Nanobody substitutions against holo-[acyl-carrier-protein] synthase

The helical site on holo-[acyl-carrier-protein] synthase from Marinimicrobia bacterium posed a problem of mixed chemistry. Its leucines, isoleucines and phenylalanines lay among charged and amide side chains, so a binder had to cover hydrophobic surface while leaving polar groups with either a partner or access to water.

The target sequence was: MTSNFFIGTDIVQVERIQLLLDKQKDQFINRIFTINESSYCLSKANPAIHFAGRFAAKESIKKALYSANQIQSLEFNKIEILSMDNGAPYIKAIEGISFKELKISISHESNYAIAMAMVLL

The starting nanobody (VHH) sequence was: QVQLVESGGGLVQAGGSLRLSCAASGNIGDLGTVGWYRQTPGSQRELVATIDRIDGKIAGNTNYVDSVKGRFTISGDNAKNTVYLQMSSLKPEDTAVYYCNLEDINVDDLTIRDYWGQGTQVTVSS

Co-folded model of the target and the binder:
Amino acid sequence: MTSNFFIGTDIVQVERIQLLLDKQKDQFINRIFTINESSYCLSKANPAIHFAGRFAAKESIKKALYSANQIQSLEFNKIEILSMDNGAPYIKAIEGISFKELKISISHESNYAIAMAMVLL
Amino acid sequence: QVQLVESGGGLVQAGGSLRLSCAASGNIGDLGTVGWYRQTPGSQRELVATIDRIDGKIAGNTNYVDSVKGRFTISGDNAKNTVYLQMSSLKPEDTAVYYCNLEDINVDDLTIRDYWGQGTQVTVSS
């Protein structure tokens, strides 16, 4: 074994997020996001873009952890995406999961959000 | 797949009542709505009434089109996975084919699917 890091990526249509916010807002938000995340996203001019970014980041994290054979399943709301003062995203520890480093990056525009996660064991 | 079986339609005099039933079966998710739409020839289906599905159960908020408020009531029986539309004070303009609809929302993969019954005719004579 020459390396012990794993990568996950994901792309999310903002329109799909907007549709769920329109149809089943509270159930969608509470299933997928923490209170801190939803407060952050709802404070933005277009909340759907920011929800899409966090969704993509959580999917990327799950894919990276799955590739690292660390999980069989992981609930979305057990992953919390926070922002540093400079706006860069990071995560808190994930309950029951041990890693040396986990880094994420999020990018979005009006129609799509994309994220990448890298986990080092 | 989801299957929906409607019953309870028929012919009724104006001012009368009918109760529609829709029994749902199959791989149904835990979030969305279930309810009724209606359609007359040459028109699009229009919403009549829906009730939320939360955590796999028929529960939560109801939504009605204005023309039926106070006359129609939607309810559910979770033991039978069945939704009912109690229709009272029926008018000739309520004549339509009534379709059961189940909207299945999967928040884990951001998909929404609609399932429809075959429809049941309701005819209100003047």

All structures here were computed, and each verdict reflects a prediction about the interface, not a measured affinity. Numbering runs sequentially along each chain and follows no antibody scheme. Every substitution was made in the binder, and each candidate was built from and compared with the current lead, the best design up to that point.

The first candidate carried L110I in CDR3 and came out behind the starting design in the prediction. Isoleucine kept the size and hydrophobicity of leucine but moved the branch closer to the backbone. Neither design could be placed reliably on the target, so no contact explained the difference. L110 was retained.

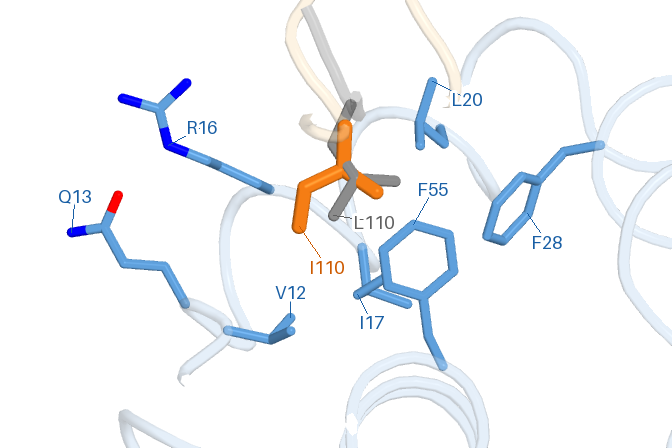
L110I is shown with target residues including I17, L20, F28 and F55, with the old side chain gray, the new one orange and the target's residues blue. In every panel, a dashed line is a polar contact in that particular model; the text follows the consensus of the predictions, so the two can differ.

I54A, in CDR2, was predicted to be harmless, though of no benefit. Trimming the side chain to a methyl group left the binding geometry as uncertain as before, and the starting design remained the current lead.

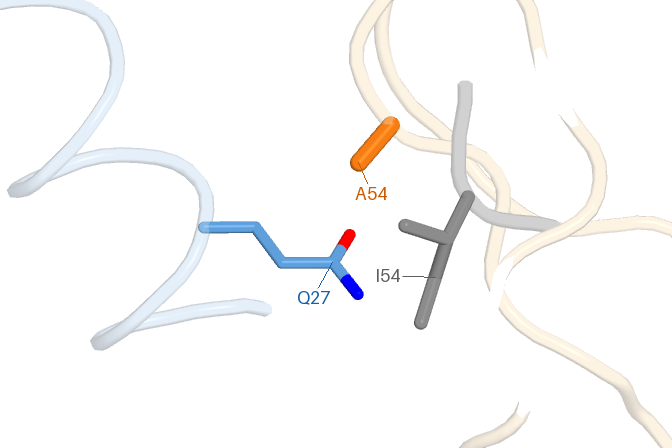
I54A is shown beside target Q27.

D108E, in CDR3, made the nanobody far more likely to bind, by the model. A well-defined complex emerged, with binder E108 resting against target F76. Because the charge was unchanged, the gain plausibly came from the extra methylene, which could have improved the side chain's reach or altered the loop's preferred shape. This candidate became the current lead.

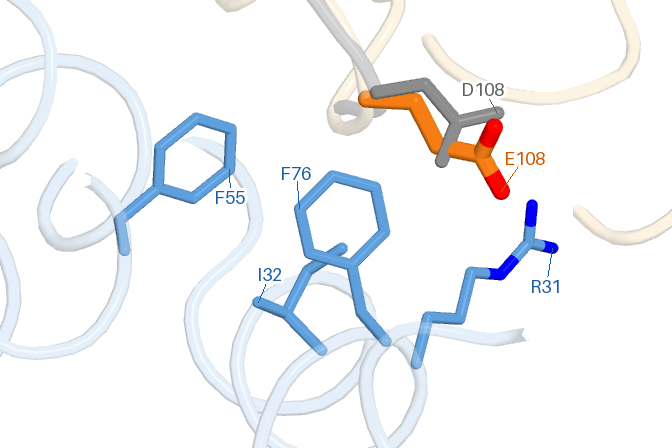
D108E is shown with target R31, I32, F55 and F76.

The next candidate combined D30E and L31I in CDR1 with D55A in CDR2, a set predicted to weaken binding. Binder E30 preserved the salt bridge to target R31, and binder I31 lay against target Q24 and Q27 as the leucine had. Binder A55, however, gave up the aspartate's salt bridge to target R31 and only grazed target Q27. New contacts elsewhere, including a hydrogen bond from binder D52 to target Q24, did not compensate. The lost charge pair was a plausible cause, although D55A was not tested alone. The set was dropped.

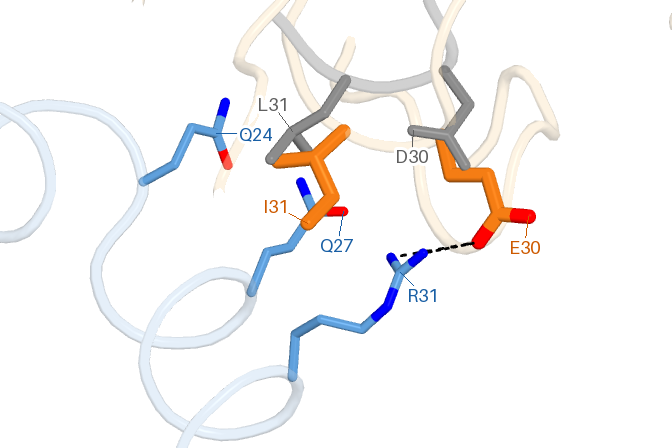
L31I and D30E are shown with target Q24, Q27 and R31.

With I105W in CDR3, the design fell far behind in the prediction. Binder I105 had leaned on target Q24, whereas the tryptophan also reached target L20 and K23, and binder D52 gained a hydrogen bond to target Q24. These broader contacts did not explain the setback. The current lead was unchanged.

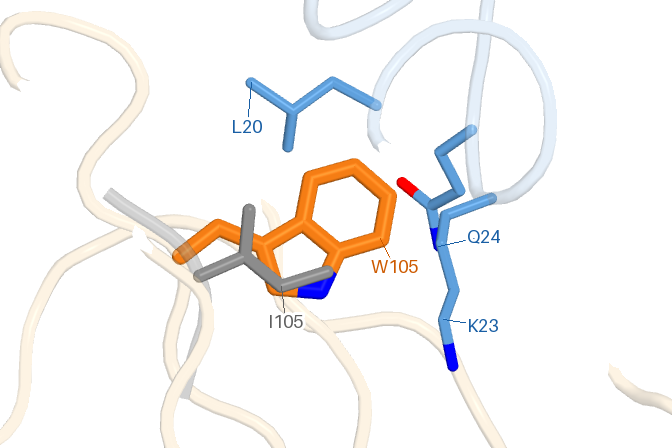
I105W is shown against target L20, K23 and Q24.

The CDR3 substitutions I105V, V107P and I112A were together predicted to be very harmful. In the current lead, binder I105 touched target Q24, binder V107 nestled among target L20, F28, R31 and I32, and binder I112 covered target L19, L20 and K23. The candidate could no longer be positioned with confidence and was set aside. Smaller side chains may have removed needed hydrophobic surface, and proline may have distorted the loop, but these effects could not be separated.

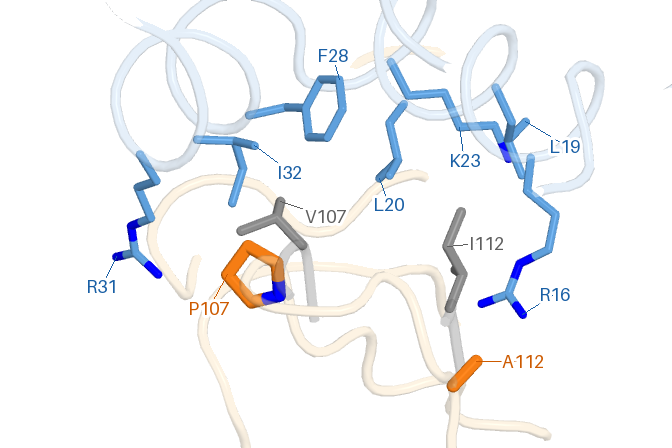
V107P and I112A are shown with target residues including L19, L20, F28 and I32.

T111D, in CDR3, left predicted binding about where it was. Threonine and aspartate each made only glancing contact with target R16, and the added negative charge formed no salt bridge with it. T111 stayed.

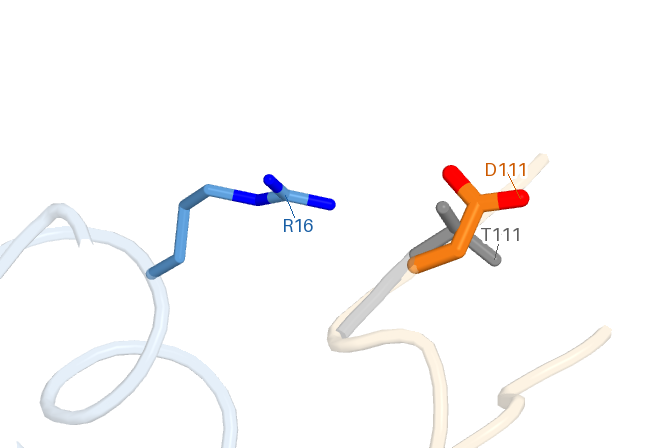
T111D is shown near target R16.

A candidate with I54K and I58V in CDR2 and D114G in CDR3 was less likely to bind, by the model. Binder K54 sat more fully against target Q27 than the isoleucine had, while positions 58 and 114 had no persistent contact with the target before or after. Elsewhere, binder E103 lost its close packing with target K23. Glycine may have loosened CDR3, though no single substitution could be blamed, and none was kept.

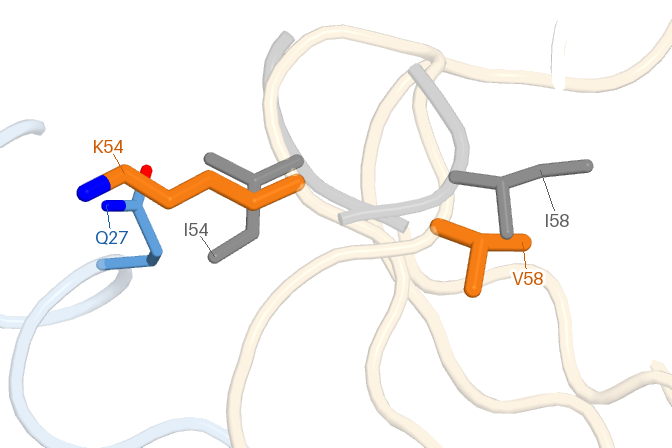
I54K and I58V are shown with target Q27.

I112L, in CDR3, was predicted to weaken binding. The leucine still met target L19 and K23 but lost the isoleucine's contact with target L20. In this setting, the shifted branch seemed to fit the hydrophobic surface less well, and the current lead stood.

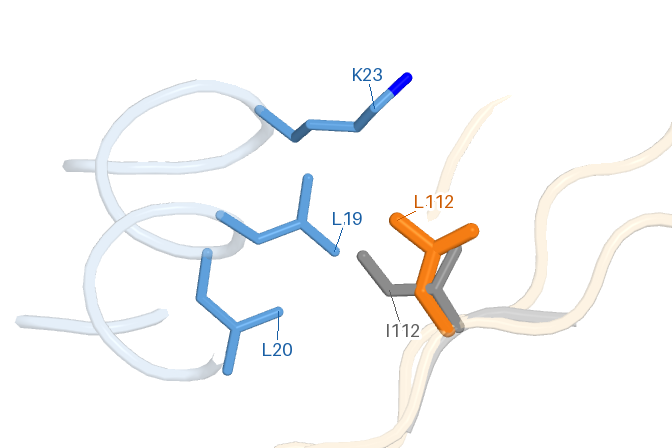
I112L is shown against target L19, L20 and K23.

D109I, also in CDR3, came out roughly level in the prediction. Both residues formed a backbone hydrogen bond to target R16, which probably explained why such different side chains were tolerated. D109 was kept.

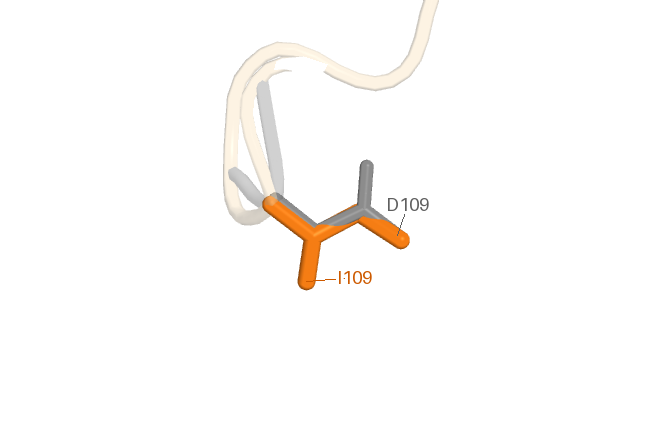
D109I is shown with no target residue near enough to be drawn.

L31I in CDR1, joined by E103I and I105L in CDR3, was predicted to weaken binding greatly. Binder residue 31 shifted from target Q24 and Q27 to target R31. Binder I103 touched target Q24 in place of the glutamate's salt bridge to target K23, and binder residue 105 moved from target Q24 to L20 and F28. Meanwhile binder V107 lost those same hydrophobic partners, and the backbone hydrogen bond of binder G32 switched from target Q24 to Q27. The pattern suggested a rearranged interface without identifying a culprit, and the candidate was discarded.

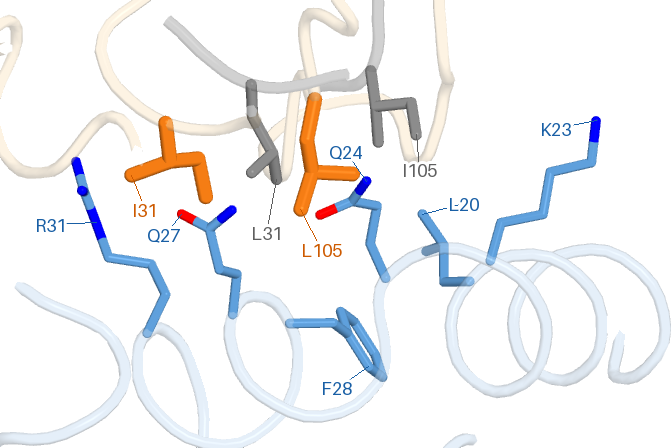
I105L and L31I are shown with target residues including L20, Q24, F28 and R31.

I105W, I112L and D114E, combined in CDR3, came out ahead in the prediction. Where binder I105 had met only target Q24, W105 spread across target L20, Q24, Q27, F28 and I32. Binder L112 retained target L19, L20 and K23, and binder E114 brushed target K23, whereas the aspartate had lacked a lasting partner. Binder T33 and D52 gained hydrogen bonds to target Q24 and Q27, respectively, and the backbone bond of binder G32 moved from target Q24 to Q27. In exchange, binder D30 lost its salt bridge to target R31, and binder L31 left target Q27.

I105W and I112L had each been predicted to be harmful when made alone in the same design, so the benefit appeared to depend on the combination, perhaps through a different seating of the indole ring. D114E was never tested alone. All three were carried forward in the new current lead.

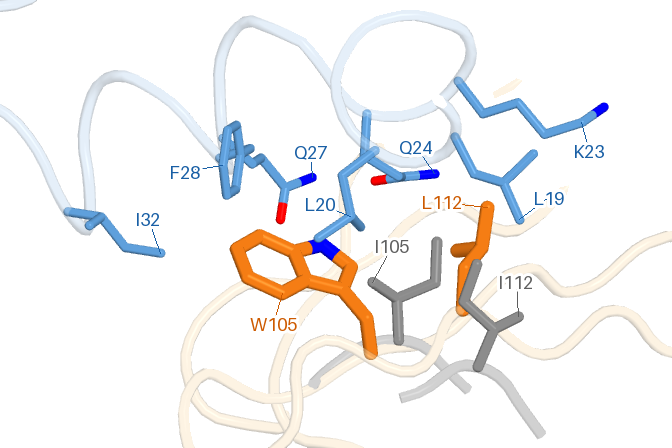
I105W and I112L are shown with target L19, L20, K23, Q24, Q27, F28 and I32.

E103S, in CDR3, was predicted to be neither helpful nor harmful. Serine gave up the salt bridge to target K23 but kept a hydrogen bond to target Q24 and added a backbone one. Binder E114 now paired with target K23, and binder W105 gained a hydrogen bond to target Q27 and contact with target R31. These gains may have offset the loss. The substitution was not adopted.

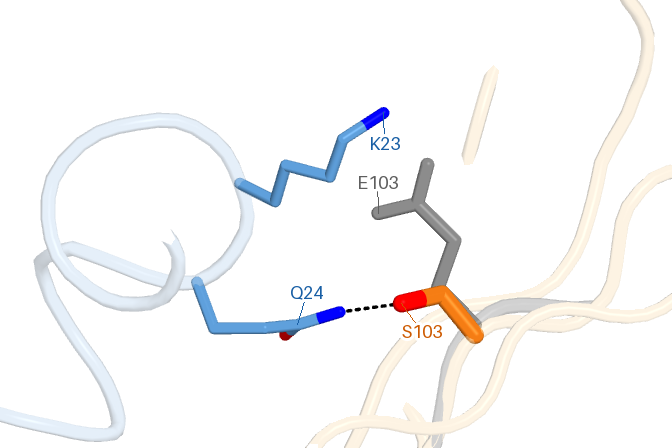
E103S is shown with target K23 and Q24.

D55F, in CDR2, left the nanobody far less likely to bind, by the model. The aspartate had formed a salt bridge with target R31, and with phenylalanine in its place no dependable complex emerged. As with the earlier candidate containing D55A, the result suggested that this charge pair helped anchor the binder. D55 stayed.

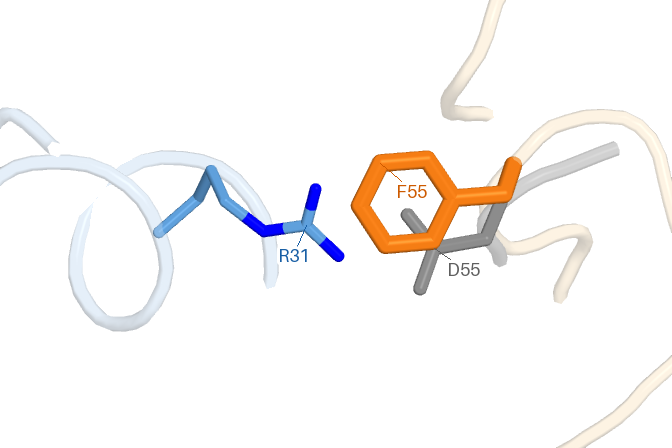
D55F is shown near target R31, with the variant overlaid on the earlier design's pose.

E103L, in CDR3, was predicted to strengthen binding. Leucine lay against target Q24, replacing the glutamate's hydrogen bond to that residue and its salt bridge to target K23. Binder W105 gained a hydrogen bond to target Q24 and lost contact with target I32. Since serine had made little difference, the gain probably owed more to leucine's nonpolar bulk than to removal of the charge. Isoleucine had appeared here only alongside other substitutions, so it offered no clean comparison. E103L was kept.

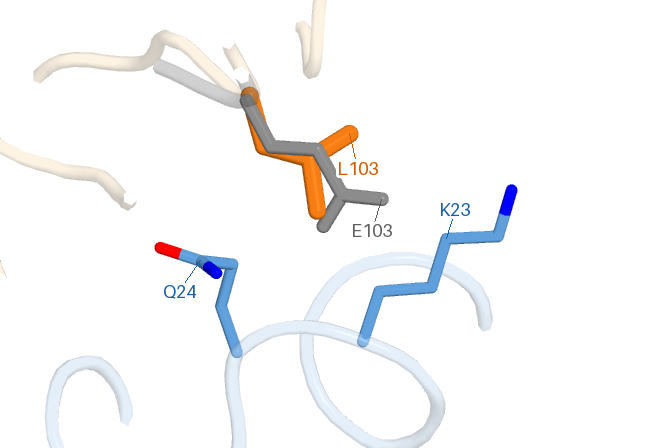
E103L is shown beside target K23 and Q24.

The E103L candidate was the best overall, also carrying I105W, D108E, I112L and D114E. It came out far ahead of the starting design in the prediction, with a confidently modelled interface.

Its sequence was: QVQLVESGGGLVQAGGSLRLSCAASGNIGDLGTVGWYRQTPGSQRELVATIDRIDGKIAGNTNYVDSVKGRFTISGDNAKNTVYLQMSSLKPEDTAVYYCNLLDWNVEDLTLREYWGQGTQVTVSS

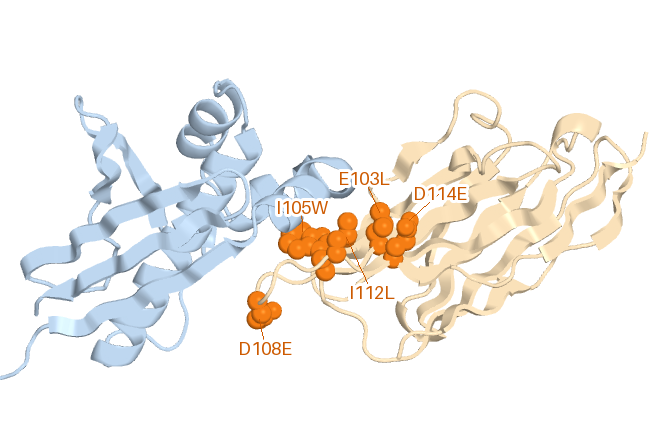
The whole final complex is shown with the target pale blue, the binder pale orange and the side chains that differ from the start as orange spheres.

Against this target, the predictions favored a CDR3 that laid substantial hydrophobic side chains across the helices. Binder W105 covered target L20, Q24, Q27 and F28, while binder V107 met target I32 and F76. Binder L110 sat against target L20, F28 and F55, binder L112 against target L19, L20 and K23, and binder L103 against target Q24. Glutamate was strongly preferred to aspartate at binder position 108, although its contact with target F76 was not among those of the final interface.

Around that core, the predictions favored an acidic side chain at binder position 55 to pair with target R31, which binder L31 also touched. Hydrogen bonds ran from binder T33 and W105 to target Q24, and backbone bonds linked binder G32 and D109 to target Q27 and R16, respectively. Binder positions 54, 109 and 111 tolerated the single substitutions tried. The predictions argued against removing the charge at binder position 55, placing isoleucine at 110, or shrinking the CDR3 hydrophobic residues while adding a proline. They supported W105 and L112 only when these were introduced together with E114.